A binder at this site faces a mixed chemical problem: exposed aliphatic and methionine side chains lie beside carboxylates and hydroxyls, and covering the former can mean taking water away from the latter. The target is a PTS EIIA type-4 domain-containing protein from Aeromonas, and the binder is a 90-residue miniprotein. All structures and outcomes described here are model predictions, and none has been checked by experiment.

Target sequence: MEILLISHDGIASGAKKSAELILGPQENLHVIELTAVGGVGGFATKLIQYISSKITTSQNIIIISDLKNGSPYNTAVSYIINNDLADKVSLLTGMNLNMVLETIMLDGDSVTGIELNTVIGTAIDGISMMQPSDYNTAISTGDE

Starting binder sequence: SRAFELAKRLTGILRKFGFGKGSAPLMASIKVYQMMVGLADPADVRRFVLDFARENRPPNISERDLREFERRLDAVLDDIAEYIREEAAQ

The starting design meets the target mainly through two helices. Its first helix lays F4, K8 and T11 against target M105 and extends R15 to E102. Its second presents S23 to target D125, L26 to L101, E102 and M105, and I30 and Y33 to I22 and L23, respectively. Each trial mutates the incumbent, the best design so far, and is judged against it.

The first trial, L26A, is predicted to diminish binding sharply. The leucine spans target L101, E102 and M105, whereas the alanine variant cannot be placed reliably on the target. A methyl group probably leaves too much of this patch uncovered.

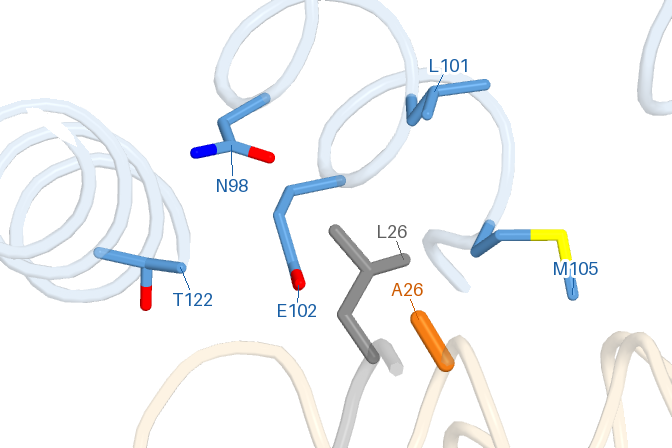
L26A is shown with target L101, E102 and M105, with the old side chain in gray, the new one in orange and target residues in blue. The close-ups each come from a single predicted structure, whose polar contacts are dashed; only those that persist from model to model count as bonds in the text.

I30F, one turn along the second helix, is also expected to hurt badly. Isoleucine rests against target I22, and with phenylalanine no dependable pose emerges. Since both are hydrophobic, the difficulty may lie in the size and flatness of the ring.

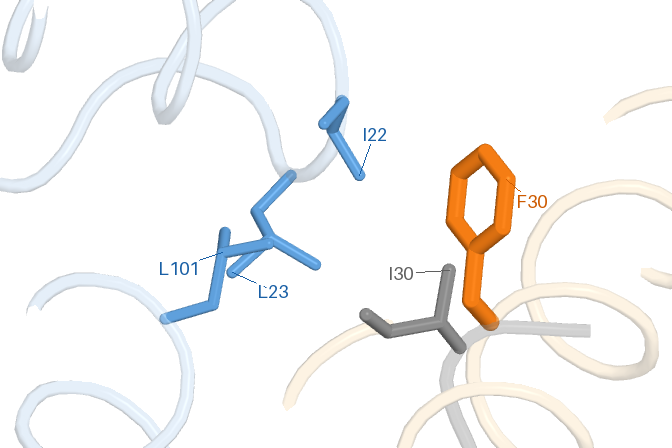
I30F is shown with target I22, L23 and L101.

With S23M, the design is predicted to bind worse. The serine hydrogen-bonds to target D125 through both its backbone and its hydroxyl. Methionine keeps the backbone bond and packs against N98 and D125, but the added contact apparently does not repay the loss of a short donor to the carboxylate.

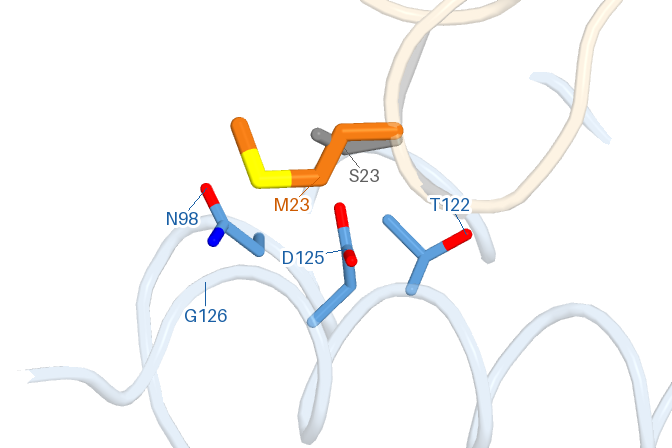
S23M is shown with target N98, T122 and D125.

K8Y leaves predicted binding about the same. The lysine lies against target M105 and donates a hydrogen bond to the L106 backbone; the tyrosine instead bonds to E102 and packs against E102 and L106. Elsewhere, binder S1 and F4 gain contact with D107, and I30 with L101, while T11 leaves M105, R15 leaves T118, and G22 loses its backbone bond to T122. These exchanges seem to cancel, and the starting design remains the incumbent.

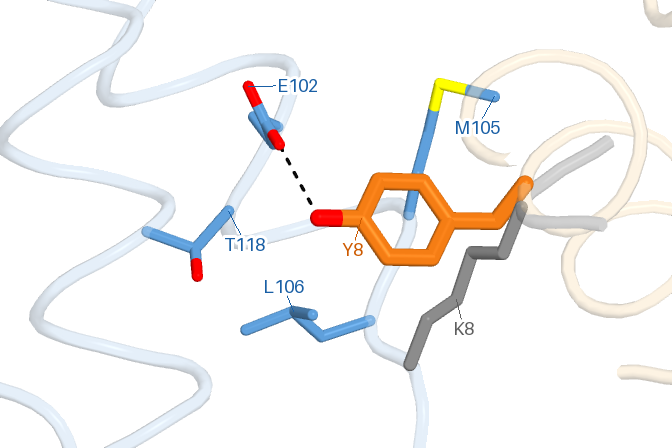
K8Y is shown with target E102, M105, L106 and T118, with the old binder superposed on the new pose.

A large loss of binding is predicted for L26V. The leucine's contacts with target L101, E102 and M105 give way to an uncertain pose. Valine is still hydrophobic, but it is shorter and branches next to the backbone, which may suit both the patch and the helix less well.

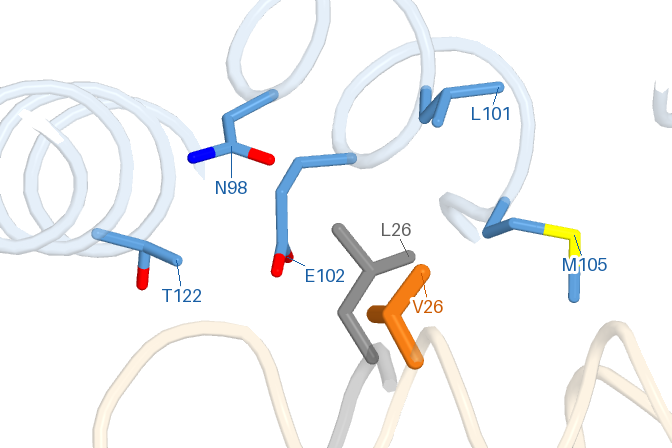
L26V is shown with target L101, E102 and M105.

L26H is likewise expected to hurt greatly. Histidine could in principle bond to target E102, yet the model finds no convincing placement for the binder. A rigid, polar ring is presumably a poor substitute for leucine against L101 and M105.

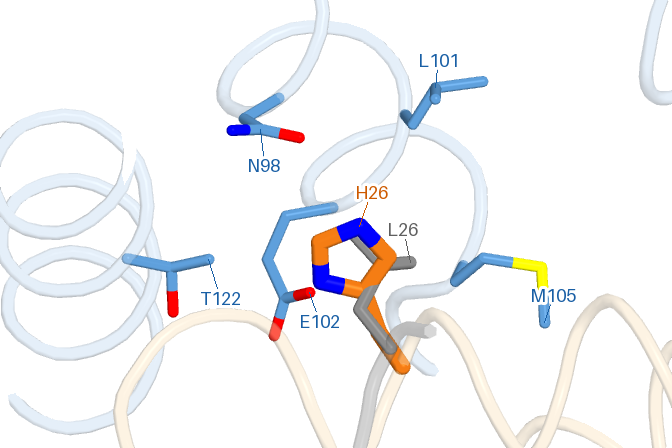
L26H is shown with target N98, L101, E102 and M105.

S23K is predicted to diminish binding. A positive charge near target D125 looks complementary, but the serine's hydrogen bonds are traded for a complex that cannot be modelled with confidence. Together with the methionine result, this suggests that the position suits a short hydroxyl better than a long, flexible chain.

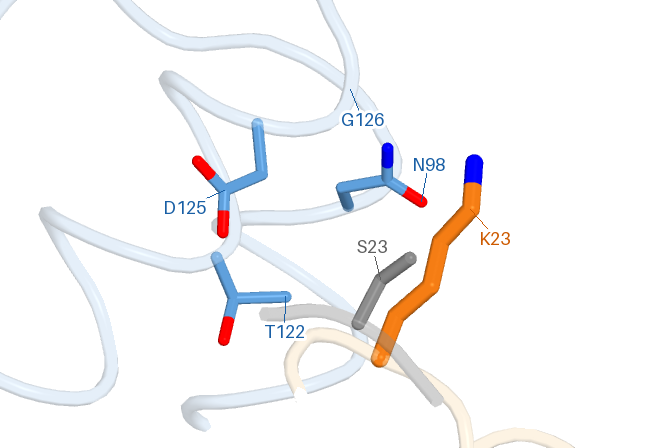
S23K is shown with target N98, T122 and D125.

The L26N variant is predicted to bind worse, though by less than the earlier substitutions here. Asparagine hydrogen-bonds to target E102 and still packs against E102 and M105, but gives up L101, which binder I30 now touches. T11 also loses M105, and R15 loses T118 and T122. The amide roughly copies leucine's forked outline, which may soften the penalty without replacing the nonpolar surface.

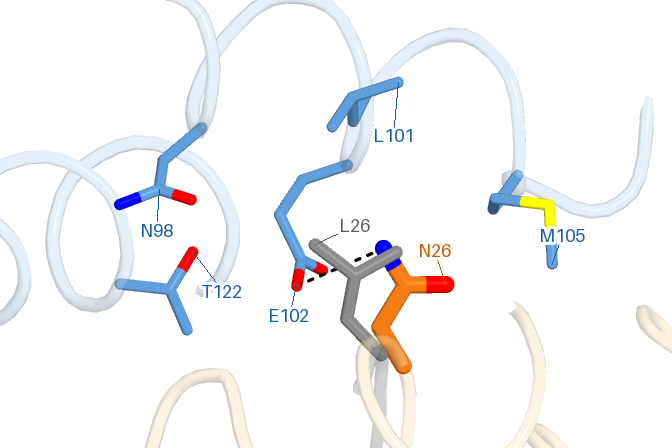
L26N is shown with target L101, E102, M105 and T122.

R15P, in the first helix, is expected to hurt. The arginine forms a salt bridge with target E102, packs against T118 and hydrogen-bonds to T122; the proline variant has no trustworthy pose. Proline removes the charge and hydrogen-bond donors and also tends to break helices, so either effect could be responsible.

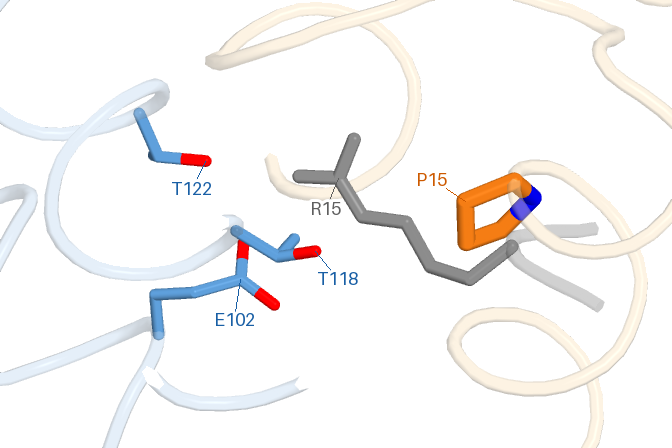
R15P is shown with target E102, T118 and T122.

For I30E, the prediction is much worse binding. Where isoleucine meets target I22, glutamate leaves the binder's placement unresolved. A carboxylate is costly to bury against hydrocarbon, and this result and I30F together point to a need for a nonpolar side chain of moderate size.

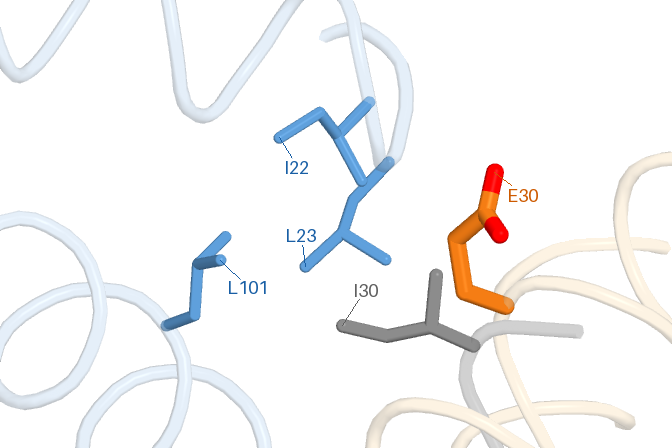
I30E is shown with target I22, L23 and L101.

L26Y is predicted to diminish binding severely. No credible pose survives the exchange, and the tyrosine ring is probably too large for the space over target L101, E102 and M105. Smaller, larger and more polar residues have now all fared worse than leucine, which implies that both shape and hydrophobicity matter.

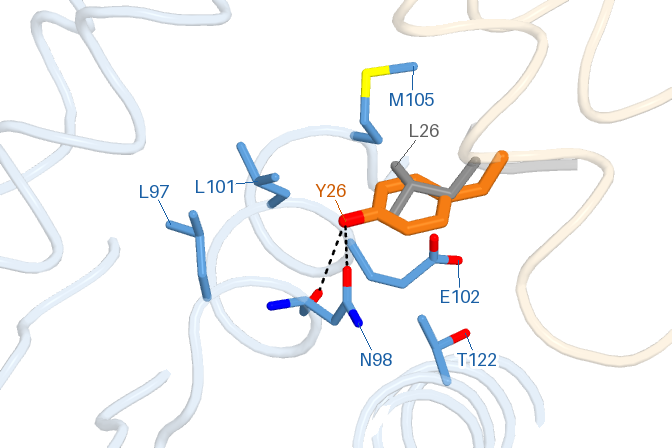
L26Y is shown with target N98, L101, E102 and M105.

A7Y, in the first helix, is expected to hurt as well. The alanine only grazes target M105, and the tyrosine variant yields no reliable complex. What looks like spare room may be too tight for an aromatic ring.

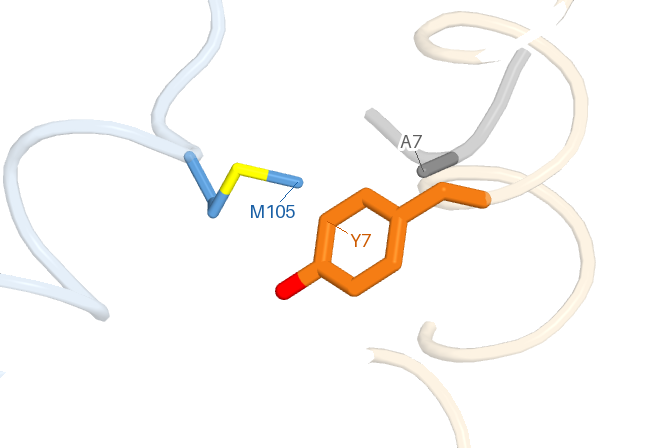
A7Y is shown with target M105.

G12S is predicted to boost binding. The glycine, in the first helix, has no persistent contact with the target, whereas the serine packs against D107 in a target loop. No hydrogen bond is evident, so the gain may come from this small contact or from replacing a flexible glycine within a helix. The G12S design becomes the incumbent.

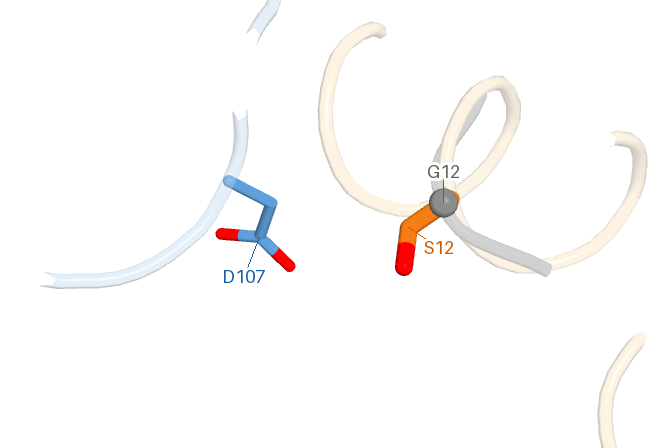
G12S is shown with target D107.

Repeated on this background, L26V is again predicted to bind far worse. This time a pose is available: valine touches target E102 and M105 but not L101. Binder I30 gains contact with L23 and L101, while R15 loses T118 and T122, and S23 loses its backbone bond to D125. The shorter side chain may shift the binder enough to disturb its polar contacts.

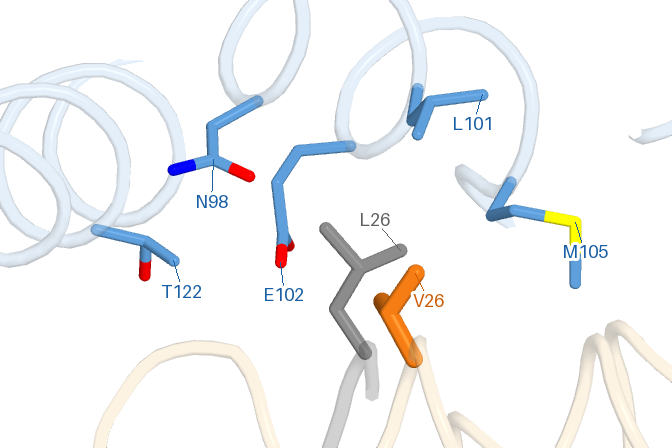
L26V in the G12S design is shown with target L101, E102, M105 and T122.

T11H is expected to help. The threonine only packs against target M105; histidine retains that contact and adds hydrogen bonds to E102 and the M105 backbone. Its ring seems well placed to satisfy polar groups while still covering the methionine. The mutation is kept, making T11H/G12S the incumbent.

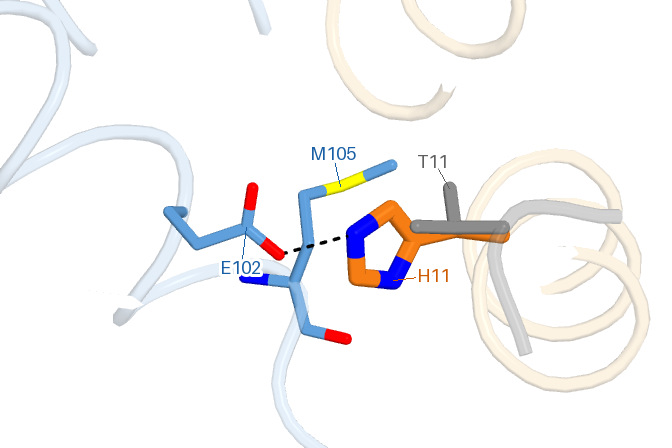
T11H is shown with target E102 and M105.

With K31Y, in the second helix, the design is predicted to bind worse. Neither lysine nor tyrosine makes a lasting contact with the target, and the only change is that binder I30 reaches L101. The contacts do not explain the loss, and the lysine is retained.

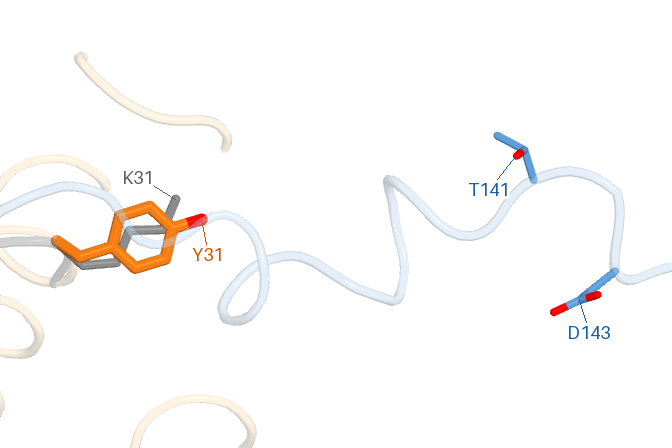
K31Y is shown with target T141 and D143.

The best design overall is T11H/G12S, which has a confidently modelled interface and is predicted to bind far better than the starting design. In this model, binder F4 also reaches target L23, while L26 holds L101 and E102 but no longer M105. The contact between S12 and D107 does not persist, which leaves the source of the serine's benefit uncertain.

Final binder sequence: SRAFELAKRLHSILRKFGFGKGSAPLMASIKVYQMMVGLADPADVRRFVLDFARENRPPNISERDLREFERRLDAVLDDIAEYIREEAAQ

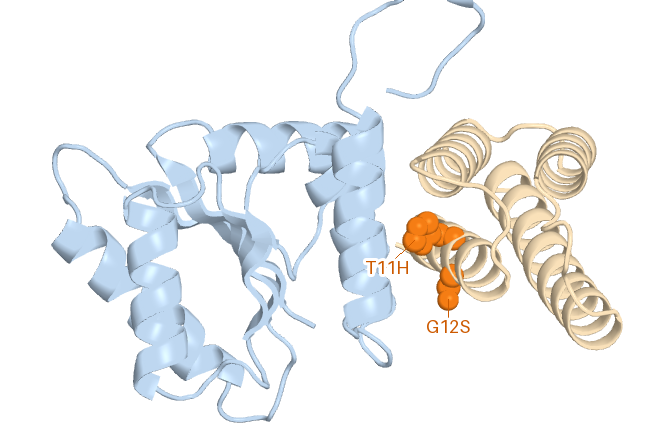
The final complex is shown with the target in pale blue, the binder in pale orange and the side chains that differ from the start as orange spheres.

For this target, the predictions favor closely fitted aliphatic residues flanked by well-placed hydrogen-bond donors. On the binder's second helix, that means leucine at 26 over target L101 and E102, isoleucine at 30 against I22, and serine at 23 beside D125. On the first, it means arginine at 15 for E102, T118 and T122, histidine at 11 for E102 and M105, and serine in preference to glycine at 12. Position 8 accepts lysine or tyrosine, while F4, G22 and Y33 make contacts whose importance is untested. The predictions weigh against shortening L26 or making it polar, aromatic rings at 7, 26 or 30, a carboxylate at 30, long side chains at 23, proline at 15 and tyrosine at 31.